Mutating a minibinder against an RHS repeat-associated core domain protein

The target was an RHS repeat-associated core domain-containing protein from Pseudomonadota.

Target sequence: MHYNYNTFRYYAPDLGRFTQQDPIGLAGGINLYAYAPNLLTWVDPWGWSCGITGAISWKGFNPQKRDYNINGVVYQNLTGLQYHYKKHGREFGDITQIQYLNKAKEFAKKPITDTMQEAHINNIVIRYDKSTGEVFVGHAKKREMRTYYKDDGRDNDAFLAAIELAKTL

Starting binder sequence: SLTVEQANEAFETFLVVYQERREAAGGSSLTDSQINAMVRTFKRFVREQASKNNGTVSEADFERYLRERYQ

Here is the predicted structure of the unmutated complex.
């Protein structure tokens, strides 16, 4: 099978990843959150705290194509977004891949609420909302989304389960 | 040539790139309403092409569709 040169140009453009600056200064491994007295109690005087996850400008999922195994079926040449959408997209209803991406972005950037928990372990951040079951996992230094899914209600502690899952990503 | 499924997946990938370029230029993300309309129009095109081409969409017609609507 041959992809023509023009078709490839539509699927792998220069995404401008370098132009997405990290305004919080996580570049170079410096964690500015280590200087905040308590991120969970930090409140924007104008009404909202963004939390650990919301303070990061996420670039999206890993664009590198890989082969993935989903429940014994091998899918070839999937980007990170394609893989996670195929695995989790239906958990959010009948939505498209781009809508799945946009939901992940919105969840990661929304103000932290009383129903949310966050963790920052090494370079991995996790955000969980018990009111919706939403889980977001990302790599803080790379600003790369690692997964986005809904807790299926089968774990005794869905947040701890998300932390354990994050260790494999 | 592309199957219907391949064409739909390629278009969804295109929309991600299109949105990223729009955001880099200072624009907003696509709304659900905009995405739904773009996908609906594209799926109509795919059905029409597949009916003419034994269930497939040519890469040239796919590229022409994008060029005519998104350049």
């Amino acid at each position: 099978m041959h992809y023509n040169y023009n078709t490839f140009r539509y699927y792998a453009p220069d995404l401008g990843r370098f132009t997405q600056q990290d305004p919080i200064g996580l570049a170079g491994g410096i964690n500015l959150y280590a200087y905040a007295p308590n991120l969970l109690t930090w409140v924007d005087p104008w009404g909202w705290s963004c939390g650990i996850t919301g303070a990061i400008s996420w670039k999206g999922f890993n664009p590198q194509k890989r082969d993935y195994n989903i429940n014994g079926v091998v899918y070839q040449n999937l980007t990170g977004l394609q893989y996670h959408y195929k695995k989790h997209g239906r958990e959010f209803g009948d939505i498209t891949q781009i809508q799945y991406l946009n939901k992940a972005k919105e969840f990661a950037k929304k103000p932290i609420t009383d129903t949310m928990q966050e963790a920052h372990i090494n370079n991995i951040v996790i955000r969980y909302d018990k009111s919706t079951g939403e889980v977001f996992v990302g790599h803080a230094k790379k600003r790369e989304m690692r997964t986005y899914y809904k807790d299926d209600g089968r774990d005794n502690d869905a947040f701890l389960a998300a932390i354990e899952l994050a260790k494999t990503l | 040539s592309l199957t219907v499924e391949q064409a739909n997946e390629a278009f969804e990938t295109f929309l991600v790139v299109y949105q990223e370029r729009r955001e880099a230029a200072g624009g907003s993300s696509l709304t659900d309403s905009q995405i739904n309309a773009m996908v609906r129009t594209f799926k109509r095109f795919v059905r029409e092409q597949a009916s003419k081409n034994n269930g497939t969409v040519s890469e040239a017609d796919f590229e022409r569709y994008l060029r005519e609507r998104y350049q």

Every verdict on binding below rests on a computed assessment of the interface in a predicted structure, with nothing measured.

1. The first candidate carried V16A. In the starting design, V16 sat in binder helix 1 and rested against target L81 and I98. The predicted effect was strongly negative, and the starting design remained the running best. The mutant could not be placed on the target with confidence. Alanine lacks two of valine's methyl groups, so it probably left a gap where these nonpolar side chains had met.

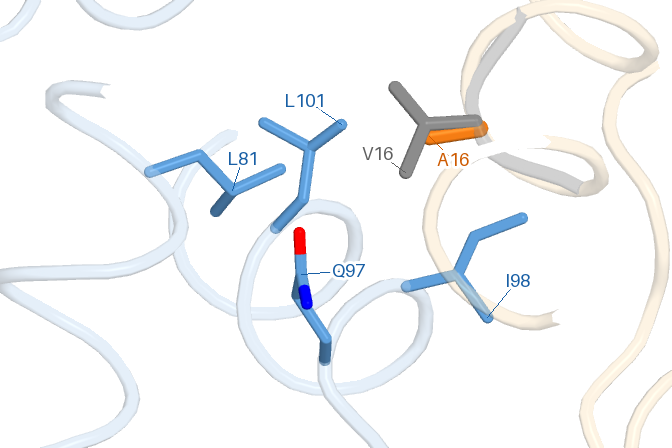
V16A beside target L81, Q97, I98 and L101, with the old side chain in gray, the new one in orange and target residues in blue. Dashes in these pictures mark polar contacts in a single prediction; the text goes by what most predictions agree on, which may be fewer bonds.

2. R21N + L30A changed a helix 1 arginine that had no consistent partner on the target, and a loop leucine that made a backbone hydrogen bond with target N102. This candidate underperformed badly in silico and was dropped. No reliable complex emerged. Alanine retains the backbone groups needed for such a bond, but the leucine side chain may have helped hold the loop in position. The loss could also have come from R21N.

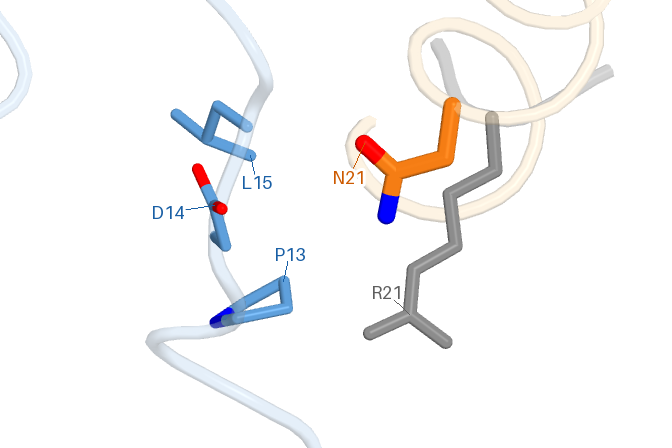
Binder mutation R21N, shown with target P13, D14 and L15.

3. Both mutations in T13S + R21I lay in helix 1, where T13 only grazed target Q82 and R21 made no lasting contact. The pair underperformed the running best in silico and was not kept. Its position on the target was uncertain, and the sparse original contacts did not explain the decline.

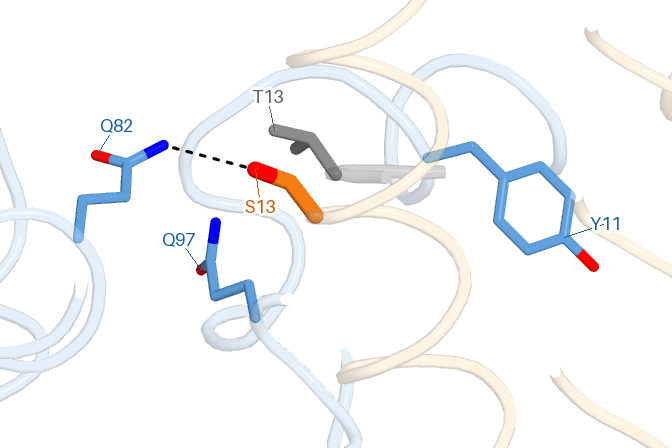
T13S in the binder, with target Y11, Q82 and Q97.

4. Q19W replaced a helix 1 glutamine that both lay against target I98 and formed a hydrogen bond with target N102. The running best stood, because the predicted effect was large and negative. The prediction gave no dependable arrangement of the two chains. Glutamine combines a slim stem, suited to lying beside isoleucine, with an amide that can donate and accept hydrogen bonds. A bulky indole ring probably could not fill both roles.

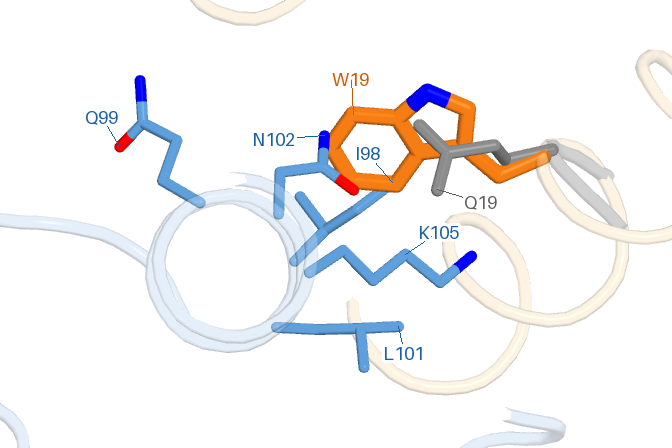
Q19W and target residues I98, Q99, L101, N102 and K105.

5. R21F + I35T paired another change at R21, which lacked a stable target contact, with one in helix 2, where I35 nestled against target I98 and Q99. In silico it underperformed by a wide margin, and neither mutation was retained. No trustworthy binding mode was found. A smaller, more polar threonine would plausibly cover I98 less well, although its effect could not be separated from that of R21F.

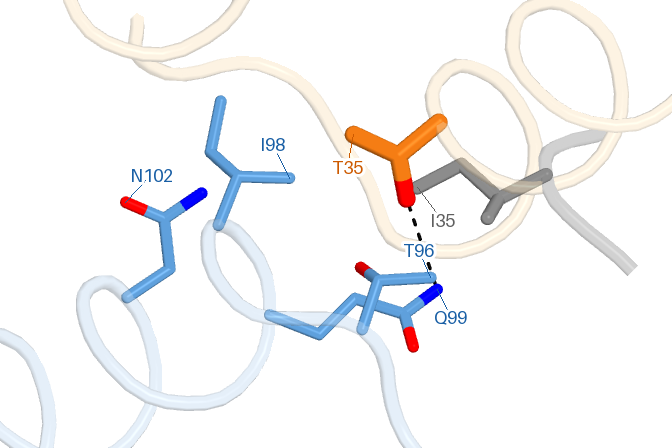
I35T, shown with target T96, I98, Q99 and N102.

6. E12D shortened an acidic side chain in helix 1 by one methylene group. The glutamate had leaned on target T96 and made a hydrogen bond to the backbone of target Q97. This candidate outperformed the starting design in silico and became the running best. The binder shifted on the target, and D12 formed hydrogen bonds to the backbones of both Q97 and I98 while resting against Q97 instead of T96. Those two residues begin a target helix, where backbone NH groups typically lack partners within the helix. Aspartate is well suited to capping such a site, which was the likely reason for the gain.

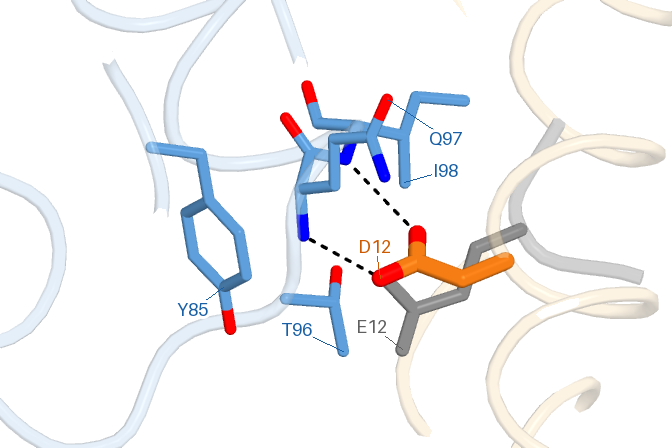
E12D near target Y85, T96, Q97 and I98.

7. T13E + V17N + A25S was added on top of E12D, all within helix 1. T13 now brushed target Q82 and Q97, whereas V17 and A25 had no regular target partners. The predicted effect was positive, and all three mutations passed into the running best. E13 still only brushed the same glutamines, and neither N17 nor S25 engaged the target consistently. The helix had become more polar, but the contacts did not account for the improvement or show which mutation mattered.

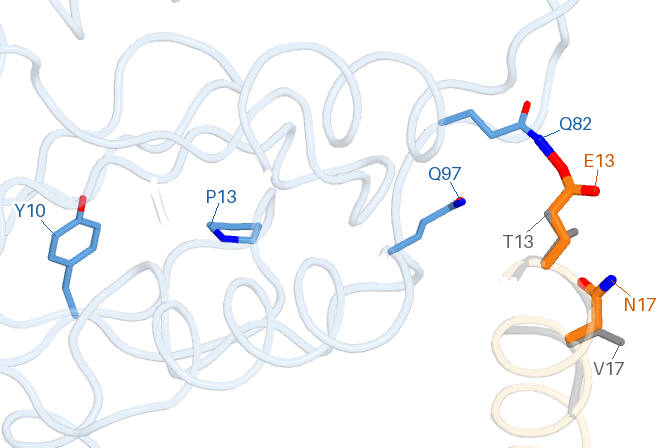
Binder mutations T13E and V17N, with target Y10, P13, Q82 and Q97.

8. S33E introduced a negative charge at a helix 2 position with no persistent target contact. The candidate performed about level with the running best in silico and was not adopted. E33 did not engage the target either, so the larger side chain was probably accommodated in solvent.

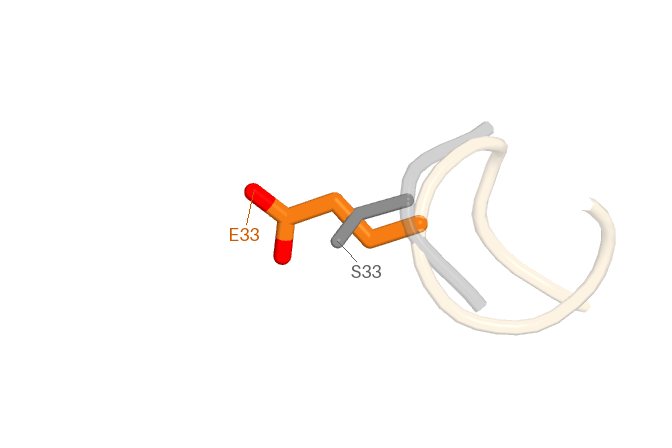
S33E, with no target residue near enough to be drawn.

9. Q19D put a short acidic residue in place of the glutamine that touched target I98 and hydrogen-bonded to target N102. The predicted effect was sharply negative, so Q19 stayed. D19 still lay against I98, but its bond to N102 was absent, the binder moved, and the backbone hydrogen bond between binder L30 and N102 disappeared too. As with tryptophan, the likely problem was the loss of a neutral amide at the proper reach. Contact with I98 alone seemed insufficient at this position.

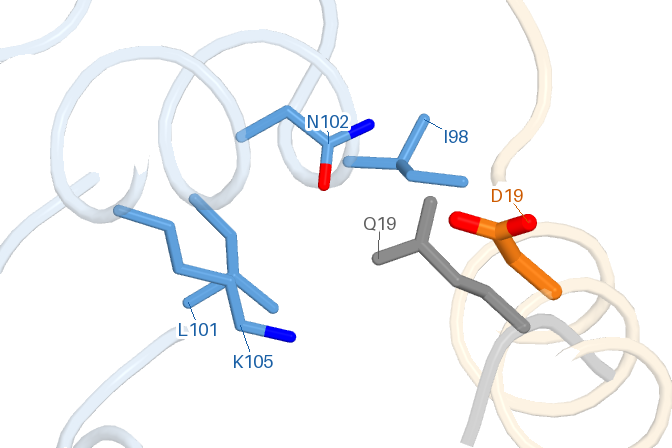
Q19D alongside target I98, L101, N102 and K105.

10. E13P + E23K + I35L spanned two helices. In helix 1, E13 lightly touched target Q82 and Q97, and E23 formed a salt bridge with target K105; in helix 2, I35 sat against target I98 and Q99. The combination greatly underperformed in silico and was discarded. With no credible docked structure, several explanations remained open. Proline could have distorted helix 1, lysine could have repelled K105, and leucine, branched differently from isoleucine, could have fitted less snugly.

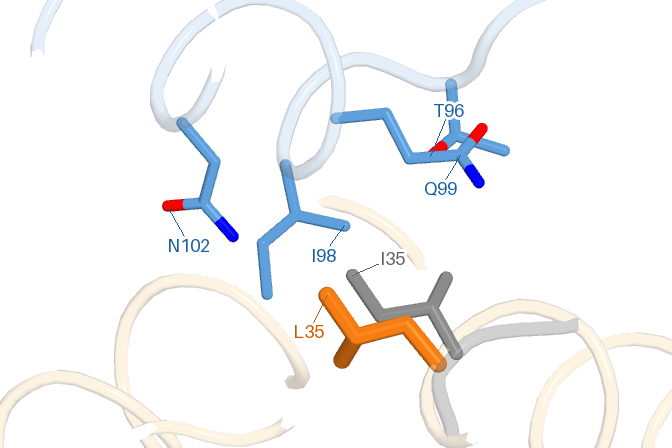
I35L with target T96, I98, Q99 and N102.

11. D12K + L30Y altered the aspartate bonded to the backbone of target Q97 and I98, together with the loop residue linked by a backbone hydrogen bond to target N102. A large negative predicted effect left the running best unchanged. The binder's placement could not be resolved. Lysine's positively charged tip cannot accept hydrogen bonds from backbone NH groups, so it would be expected to undo the helix cap. Tyrosine may also have disturbed the loop.

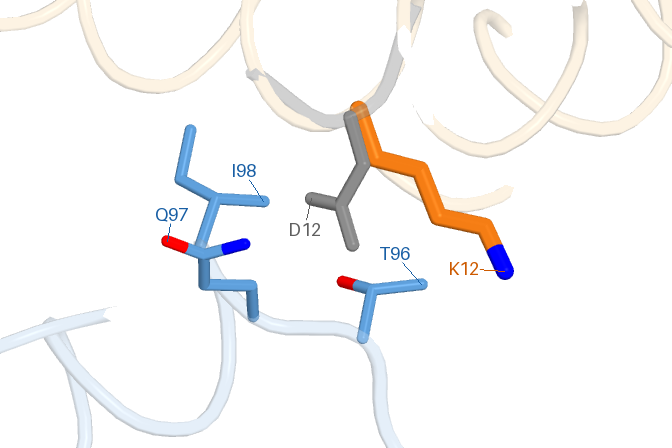
D12K next to target T96, Q97 and I98.

12. E13T + L15W + Q19V restored the original threonine at position 13, where glutamate skimmed target Q82 and Q97. It also replaced binder L15 and Q19, two helix 1 residues that lay against target I98 in the running best, with Q19 also bonded to target N102. This candidate underperformed severely in silico and was set aside. Its modelled complex was too uncertain to yield contacts. Valine's side chain cannot form a hydrogen bond with N102, consistent with the earlier Q19 results, and tryptophan may have crowded I98, but neither effect was isolated.

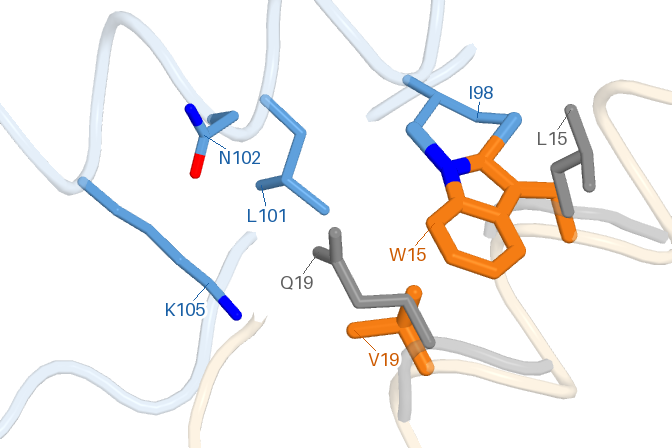
Binder mutations Q19V and L15W, with target I98, L101, N102 and K105.

13. In E23Y + D32A + I35W, the residues replaced were the salt-bridge partner of target K105, a helix 2 aspartate in marginal contact with target Q99, and the isoleucine beside target I98 and Q99. The predicted effect was heavily negative, and none of the three went forward. No well-defined complex was obtained. Plausible causes were the loss of the charge pair and the difficulty of fitting tryptophan into an isoleucine's space.

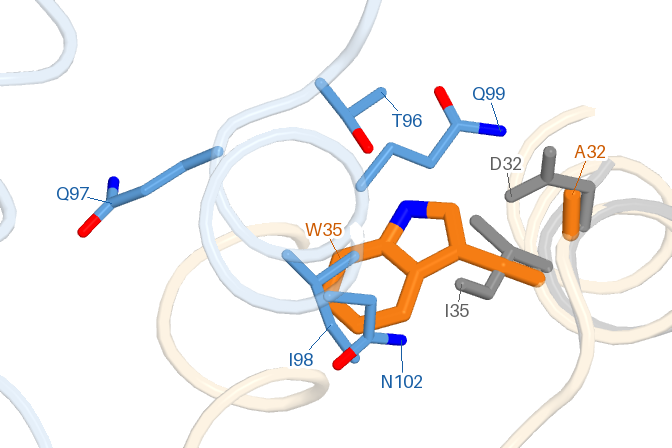
I35W and D32A, shown with target T96, Q97, I98, Q99 and N102.

14. N8E + Q19D + V39T again exchanged the glutamine that contacted target I98 and N102, this time along with N8 in helix 1 and V39 in helix 2, neither of which regularly met the target. It fell far short of the running best in silico and was rejected. E8 and T39 gained no stable contacts, while D19 kept its contact with I98 but lacked the hydrogen bond to N102. Since Q19D alone had caused a large drop in the same background, it was probably the main cause here.

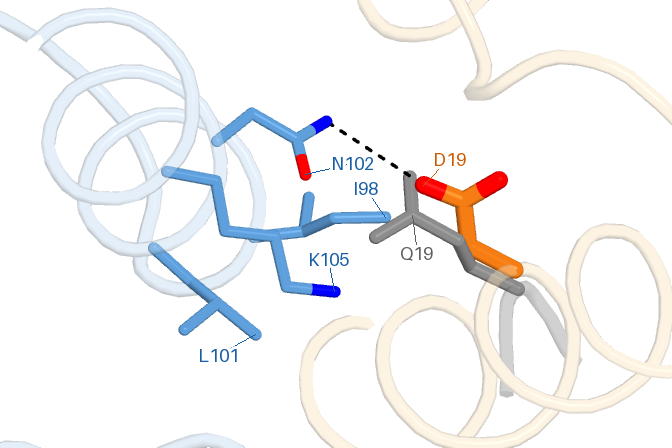
Q19D in the binder, with target I98, L101, N102 and K105.

15. D61E lengthened an acidic side chain in helix 3 that had no sustained contact with the target. The predicted effect was essentially neutral, and the running best kept D61. E61 found no target partner either, as might be expected of a conservative change outside the interface.

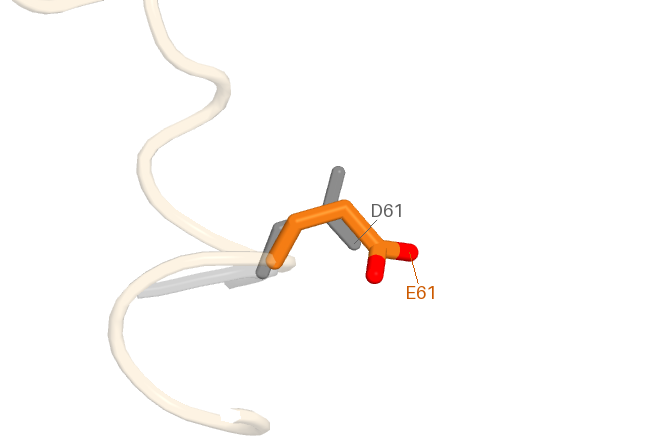
D61E, with no target residue within drawing distance.

16. D32S + Q34E moved a negative charge two positions along helix 2. D32 had only glanced target Q99, and Q34 had no consistent contact. The candidate outperformed the running best in silico and replaced it. Neither S32 nor E34 held a contact with the target, but there were changes elsewhere. Binder E13 gained a hydrogen bond to target Q97, while target Q99 lost both its packing with binder I35 and its hydrogen bond with binder N36. The pair may have acted indirectly by letting helix 1 sit more favorably, although the share of each mutation was unknown.

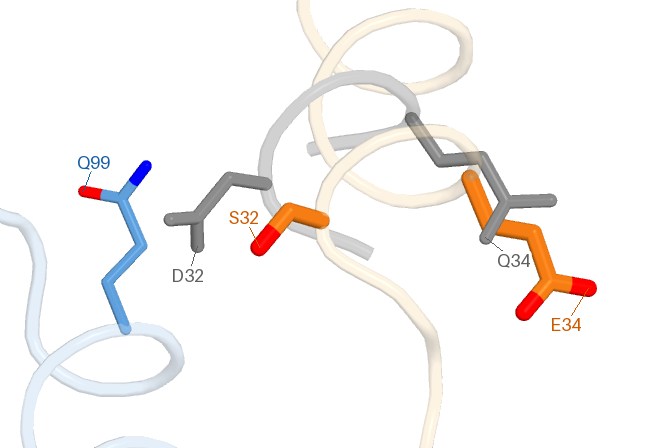
D32S and Q34E, shown with target Q99.

Candidate 16 was the best design overall, carrying E12D + T13E + V17N + A25S + D32S + Q34E. It far outperformed the starting design in silico, and its interface was predicted with confidence.

Final binder sequence: SLTVEQANEAFDEFLVNYQERREASGGSSLTSSEINAMVRTFKRFVREQASKNNGTVSEADFERYLRERYQ

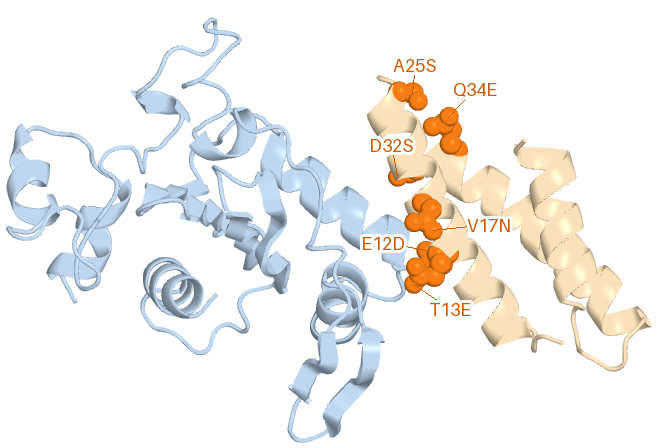
The whole final complex, with the target in pale blue, the binder in pale orange and side chains that differ from the start as orange spheres.

The predictions favored a binder that surrounded target I98 with medium-sized aliphatic side chains. Binder L15, V16 and I35 supplied these, with V16 also reaching target L81. The evidence was clearest for V16, since L15 and I35 were changed only in combination with other positions.

Around that patch, the predictions favored polar groups of the proper length: aspartate at binder position 12 for the backbone of target Q97 and I98, and glutamine at position 19 for target I98 and N102. The final model also had binder E13 hydrogen-bonded to target Q82 and Q97, E23 paired with target K105, and L30 joined to target N102 by a backbone hydrogen bond, though none of these three was tested alone. Contacts with target Q99 appeared dispensable, and binder positions 33 and 61 tolerated glutamate.

The changes most clearly disfavored were shrinking V16 to alanine and replacing Q19 with a bulky aromatic or a short acidic residue. On the weaker evidence of combined mutations, the predictions also argued against positive charge at positions 12 and 23, proline within helix 1, tryptophan at position 15, and replacement of R21, L30 or I35.